Scientist: The target is the hydrogenase maturation nickel metallochaperone HypA from Dethiobacter alkaliphilus: MHELSLISEVIEQVSRDACERGIEKVNSVTLTIGSLSHVQPDSLQFCFDLAKQQTILHDAALEIIKKEGNQLEIVEYEGEQAHGEHSC

The starting nanobody is: QVQLQESGGGLVQAGGSLRLSCAASGSLSSNTILGWYRQAPGKLRELVAAITSGRNAVYADSVKGRFTISRDNAKNTVYLQMNSLKAEDTAVYYCNAFLKRDGTRTSYWGQGTQVTVSS

Structure prediction before any mutation:
Amino acid sequence: MHELSLISEVIEQVSRDACERGIEKVNSVTLTIGSLSHVQPDSLQFCFDLAKQQTILHDAALEIIKKEGNQLEIVEYEGEQAHGEHSC
Amino acid sequence: QVQLQESGGGLVQAGGSLRLSCAASGSLSSNTILGWYRQAPGKLRELVAAITSGRNAVYADSVKGRFTISRDNAKNTVYLQMNSLKAEDTAVYYCNAFLKRDGTRTSYWGQGTQVTVSS
């Protein structure tokens, strides 16, 4: 499924960036999807709920914003800083 | 409460096949999504395949065309048919039940079954 591949990439990118910033738990992720894309928001949500399990995004909520175009972009994510020193 | 028991793992030669089974005990809702995850040593647990009660399935790109997930709703059992196995498929495979209860989402996990693919 196209949506699972997209969501897996989102989770990987957010996890990598969060690790570099010392964020140990992600609480939310915001994406935009193009109004002209064939990507279905309900399918993205379904795939996110499954793929986030056992990751630092395991409790994260996904917000999807439609805008003009055909791109999927990560707008932002929010998370909690590690207390102390952590390594990836 | 749901309990999951995997079976069917083992040692197999590359190019071979295995079929994993996972029996669920307890009450499953029509919203229950059954799935298989795997974890190789030193790696994170990843989704392999999942299937709805309506038998819509999703697959990781790495297994498409080789693995098939199916479920028997009467037996509360999910299967993973694994064909054309590769060394990189070596992992512990975990059964998962993903349920929505009272506005929350709950996940149950089995104890895992080892799949080892030799060359």

Colleague: Every structure and binding outcome here is a prediction, and nothing is measured.

Scientist: Numbering sequentially along each chain, the first trial is F98W in the binder's CDR3. Phe98 rests against target Asp49, Leu50 and Gln53. What happens?

Colleague: The variant is predicted to bind far worse. It has no reliable placement on the target, perhaps because the larger indole ring does not fit.

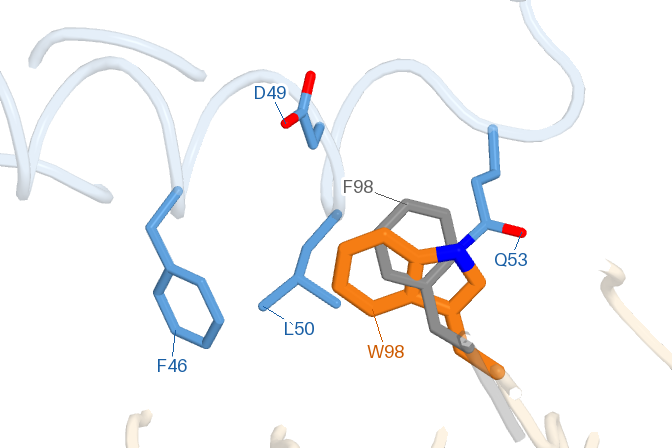
F98W, with the old side chain gray, the new one orange, and target Phe46, Asp49, Leu50 and Gln53 blue. Dashes in these pictures mark polar contacts in a single prediction; the description keeps to bonds found in a majority of the models.

Scientist: Binder Arg105, also in CDR3, forms a salt bridge with target Asp49. What about R105Y?

Colleague: That is a large predicted loss, with no dependable pose. Tyrosine cannot keep the charge pairing, and its ring may be awkward to accommodate.

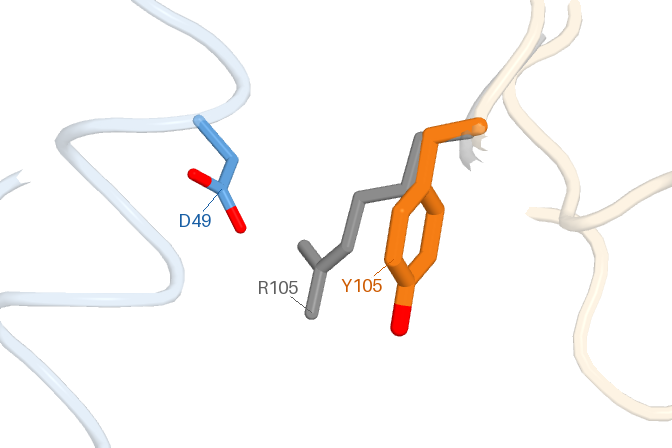
R105Y beside target Asp49.

Scientist: Next come I33T and Y59A. Ile33 in CDR1 lies against target Phe46 and Leu50, while Tyr59 in CDR2 grazes target Leu4.

Colleague: The pair is expected to help and becomes the running best. Thr33 keeps the same partners, and Ala59 brushes target Met1 and Leu4. These similar contacts do not explain the gain, and neither mutation can be credited alone.

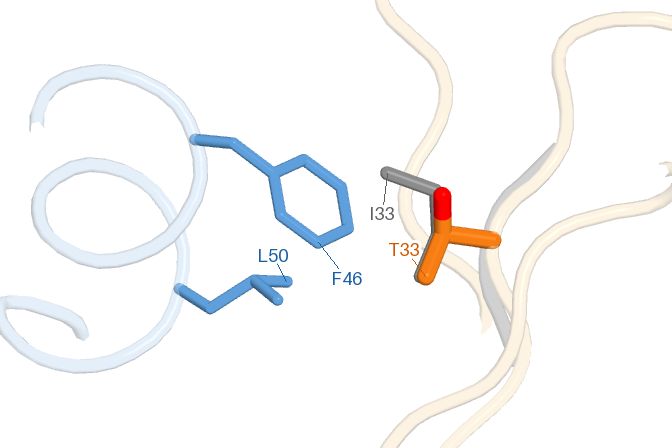
I33T with target Phe46 and Leu50.

Scientist: What if R105N and S107T are added? Binder Arg105 pairs with target Asp49 but sits near the target's positive Lys52. Ser107 in CDR3 hydrogen-bonds to target Gln53.

Colleague: The modelled interaction gets weaker. Thr107 keeps the hydrogen bond, but Asn105 has no lasting contact. Binder Phe98 loses its packing against target Gln53, while binder Lys64 meets target Met1. The missing salt bridge or altered packing may contribute.

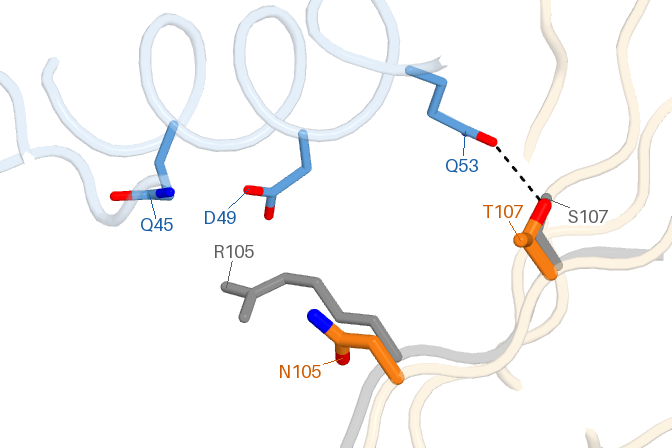
R105N and S107T near target Gln45, Asp49 and Gln53.

Scientist: And T33E with S107I? Binder Thr33 touches target Phe46 and Leu50, and Ser107 bonds to target Gln53.

Colleague: This is expected to be a much weaker binder, and its position is uncertain. Glutamate may be poorly tolerated by that hydrophobic patch, and isoleucine's side chain cannot hydrogen-bond.

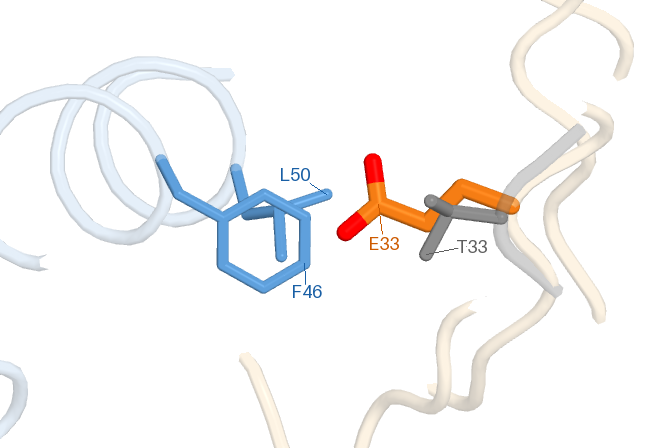
T33E beside target Phe46 and Leu50.

Scientist: F98Q replaces the ring lying across target Asp49, Leu50 and Gln53 with an amide. How does it fare?

Colleague: It is predicted to bind much worse. Gln98 hydrogen-bonds to the backbone of target Asp49, and target Leu50 packs against binder Ala50 instead of Thr33. The new bond probably cannot replace the ring's broad packing.

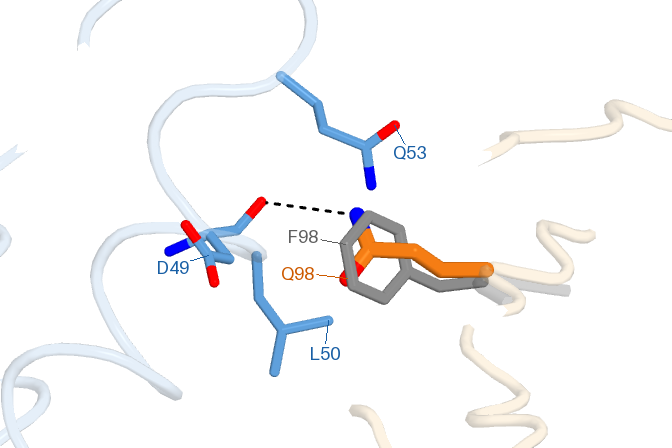
F98Q with target Asp49, Leu50 and Gln53.

Scientist: Binder Ala50 in CDR2 only brushes target Leu50. What does A50P do?

Colleague: It is expected to hurt greatly, and no convincing complex emerges. Proline may distort the binder's strand here.

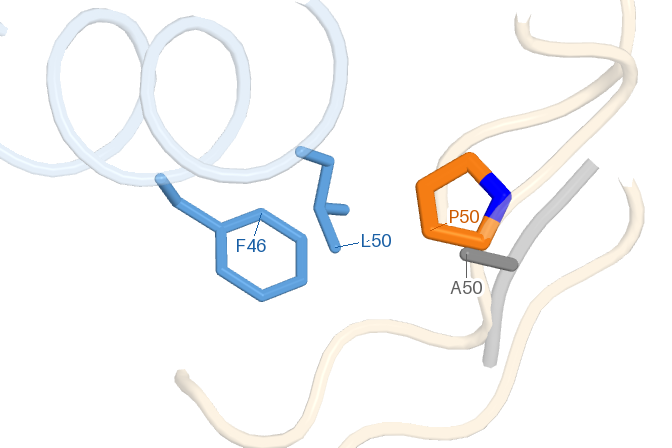
A50P near target Phe46 and Leu50.

Scientist: How about A57L with S107R? Ala57 in CDR2 grazes target Met1, and binder Ser107 bonds to target Gln53.

Colleague: Together they give a large predicted loss. There is no trustworthy pose to inspect, but either larger side chain could crowd the interface.

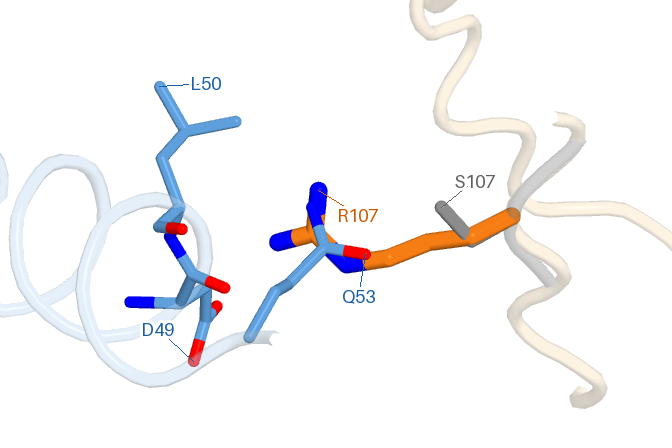
S107R with target Asp49, Leu50 and Gln53.

Scientist: A50I enlarges the binder alanine that lightly touches target Leu50. What is the result?

Colleague: The modelled interaction gets far weaker, without a settled arrangement. A light contact need not mean spare room, and branched isoleucine may be too big.

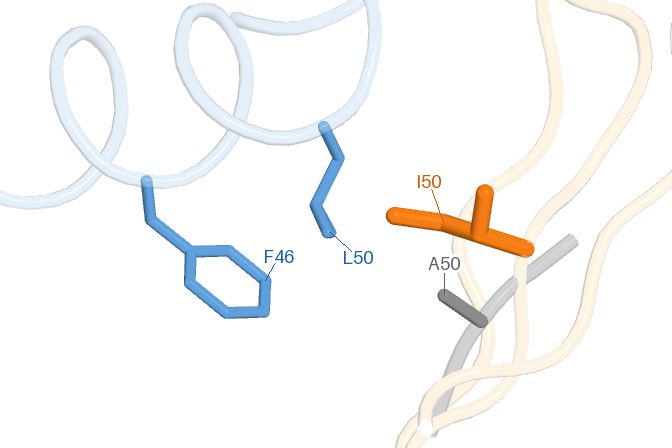
A50I beside target Phe46 and Leu50.

Scientist: L99S changes a CDR3 leucine with no consistent target contact. Does it matter?

Colleague: It is predicted to bind better, so it joins I33T and Y59A in the running best. Ser99 has no consistent contact either. In this model binder Lys100 forms a salt bridge with target Asp49, and binder Arg105 no longer does. An indirect effect on the loop's shape is plausible.

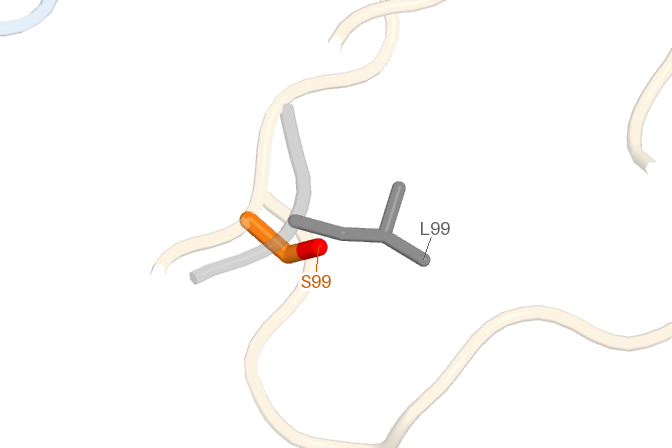
L99S, with no target residue close enough to draw.

Scientist: Then come K100F and R105L, replacing that lysine paired with target Asp49 and the arginine near target Lys52.

Colleague: They are expected to hurt badly, leaving the pose unresolved. Neither position can now offer Asp49 a positive charge, which may be the reason.

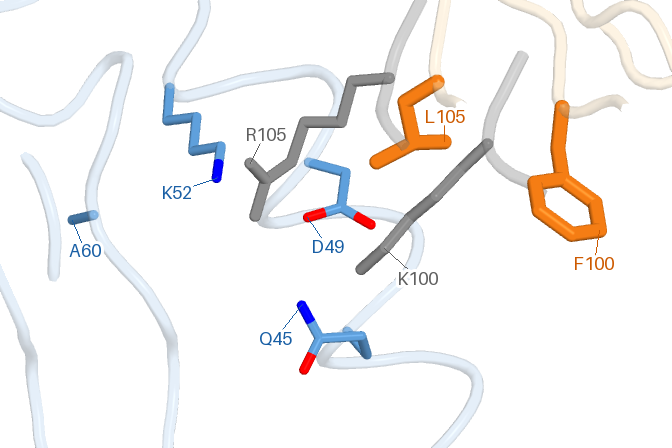
K100F and R105L near target Gln45, Asp49 and Lys52.

Scientist: Asn96 and Ser107 in CDR3 both hydrogen-bond to target Gln53. What about N96P with S107Y?

Colleague: That variant is predicted to bind far worse and cannot be placed reliably. Proline removes the amide and tyrosine moves the hydroxyl much farther out, probably disrupting the bonds around Gln53.

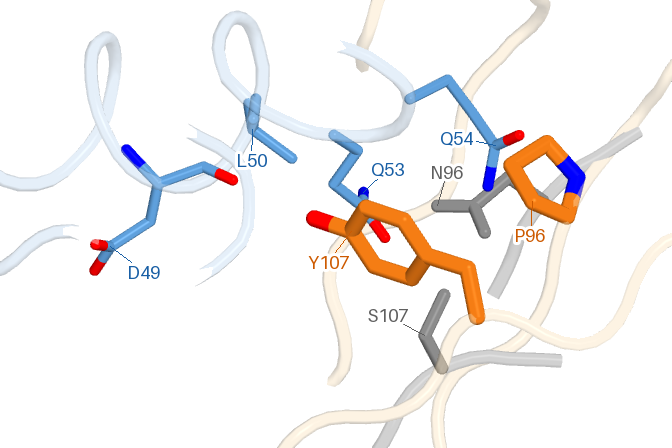
N96P and S107Y with target Asp49, Leu50, Gln53 and Gln54.

Scientist: And V58W with N96Y? Val58 in CDR2 sits against target Met1 and Leu4, while binder Asn96 bonds to target Gln53.

Colleague: The predicted loss is large, with no clear binding mode. Either ring might overfill a site suited to a compact residue.

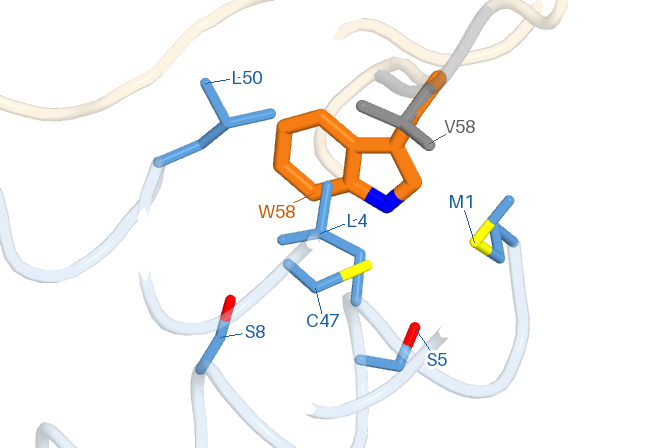
V58W near target Met1, Leu4, Ser5 and Leu50.

Scientist: The next trial combines T33S and S107K. In the running best, Thr33 contacts target Leu50 and Ser107 bonds to target Gln53.

Colleague: It is expected to be a far weaker binder, and its placement is doubtful. Serine lacks threonine's methyl group for packing, and lysine may be too long for the site by Gln53.

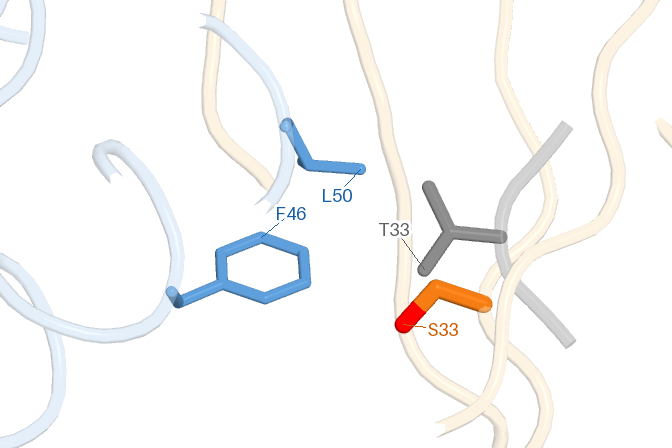
T33S beside target Phe46 and Leu50.

Scientist: What about A59P with S107D? Binder Ala59 skims target Leu4, and Ser107 has its bond to target Gln53.

Colleague: The modelled interaction gets much weaker. Pro59 still skims Leu4, but Asp107 hardly meets Gln53, which also loses its bond to binder Asn96 and its packing with binder Phe98. Binder Thr33 leaves target Leu50, though binder Tyr37, Ala50 and Val58 gain packing. Disruption around Gln53 seems a likely cause, but proline may contribute.

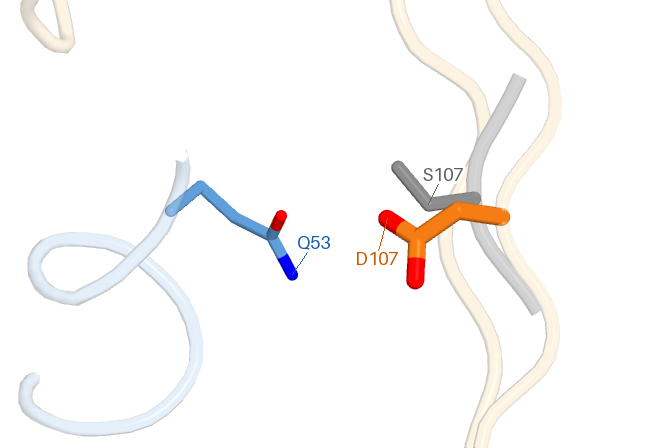
S107D with target Gln53.

Scientist: Now T33D comes with F98W. Both original residues touch target Leu50, and Phe98 also meets target Asp49 and Gln53.

Colleague: The pair is predicted to bind much worse, with no credible pose. F98W alone already gives a large predicted loss, so this says little about aspartate.

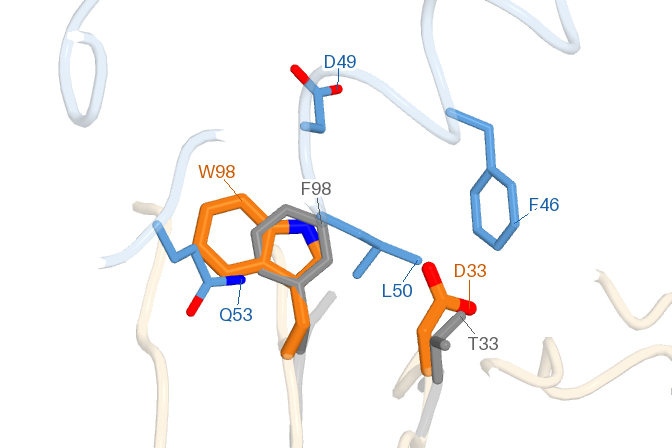
T33D and F98W near target Phe46, Asp49, Leu50 and Gln53.

Scientist: How do A50S and A57G fare? Binder Ala50 grazes target Leu50, and Ala57 now has no persistent contact.

Colleague: They are expected to hurt severely, and the complex is poorly defined. Serine adds polarity beside a leucine, while glycine may loosen CDR2. Either could matter.

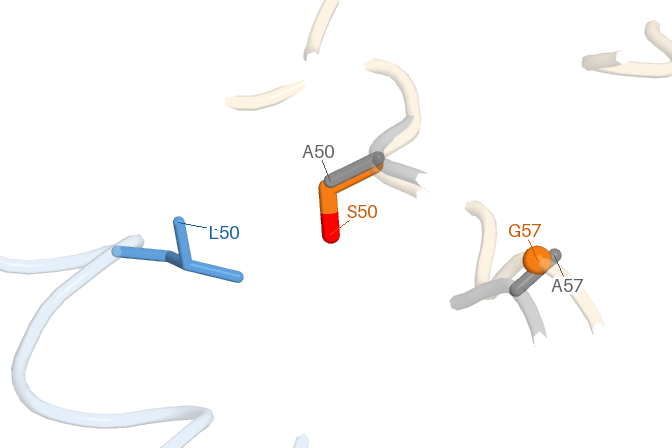
A50S and A57G with target Leu50.

Scientist: T33M lengthens the binder side chain resting on target Leu50. What follows?

Colleague: A large predicted loss, even though Met33 reaches both target Phe46 and Leu50. The contacts do not explain it, although a long, flexible chain may fit less well than a compact, branched one.

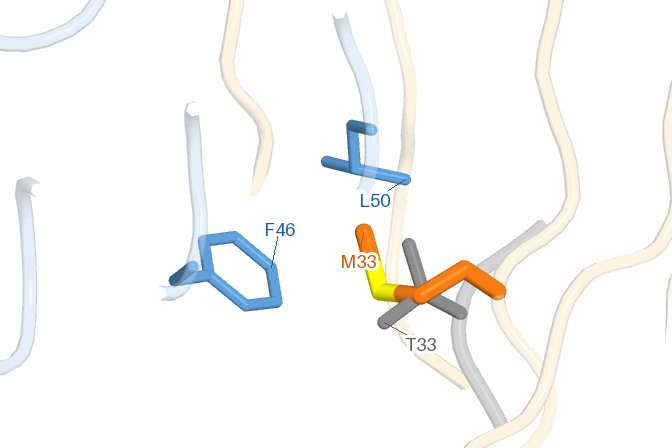
T33M beside target Phe46 and Leu50.

Scientist: And S29P with R105S? Ser29 in CDR1 has no regular target contact, and binder Arg105 lies near target Lys52.

Colleague: This is expected to be a stronger binder and becomes the running best. Neither new residue makes a lasting contact. Serine may relieve repulsion from Lys52, and proline may stiffen CDR1, but their effects cannot be separated.

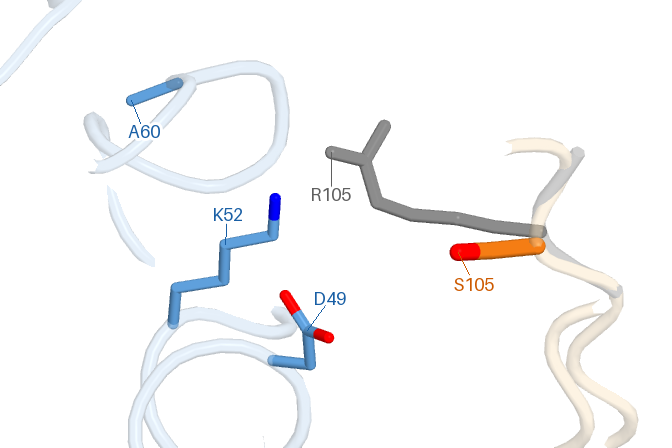
R105S near target Asp49, Lys52 and Ala60.

Scientist: Which design is best overall?

Colleague: The one carrying S29P, I33T, Y59A, L99S and R105S. It is predicted to bind far better than the start, with moderate confidence in its modelled interface. Its sequence is: QVQLQESGGGLVQAGGSLRLSCAASGSLPSNTTLGWYRQAPGKLRELVAAITSGRNAVAADSVKGRFTISRDNAKNTVYLQMNSLKAEDTAVYYCNAFSKRDGTSTSYWGQGTQVTVSS

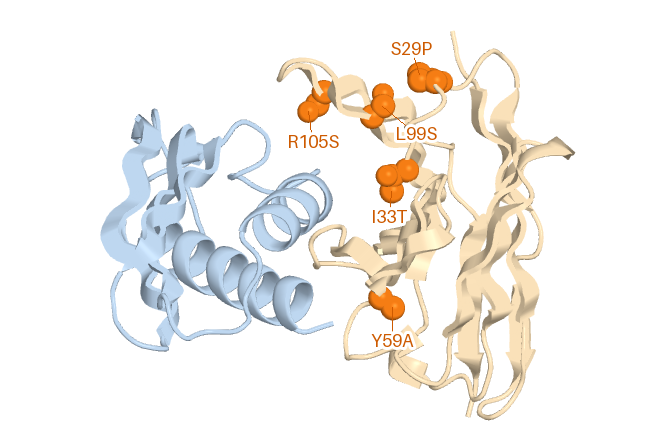
The final complex, with the target pale blue, the binder pale orange and the changed side chains as orange spheres.

Scientist: So what does this target want from a binder?

Colleague: The predictions favor snug packing on its helical residues Leu4, Phe46 and Leu50, supplied by binder Thr33, Tyr37, Leu47, Thr52, Val58 and Phe98. Among the residues tried, they prefer phenylalanine at binder position 98, compact threonine at 33 and alanine at 50.

They also favor hydrogen bonds to target Gln53 from binder Tyr37 and the short, neutral Asn96 and Ser107, plus a positive partner for target Asp49, here binder Lys100. With that pairing present, a small neutral residue suits binder position 105. Binder Arg45 and Trp109 rest against target Gln54, and binder Asp61 bonds to target Ser5, though no trial varies them.

The predictions argue against extra bulk at binder positions 50 and 98, proline at 50, glutamine at 98, methionine at 33 and tyrosine at 105. Charge at 33 or 107 and large side chains at 58, 96 or 107 also look unfavorable, although that evidence comes only from paired mutations.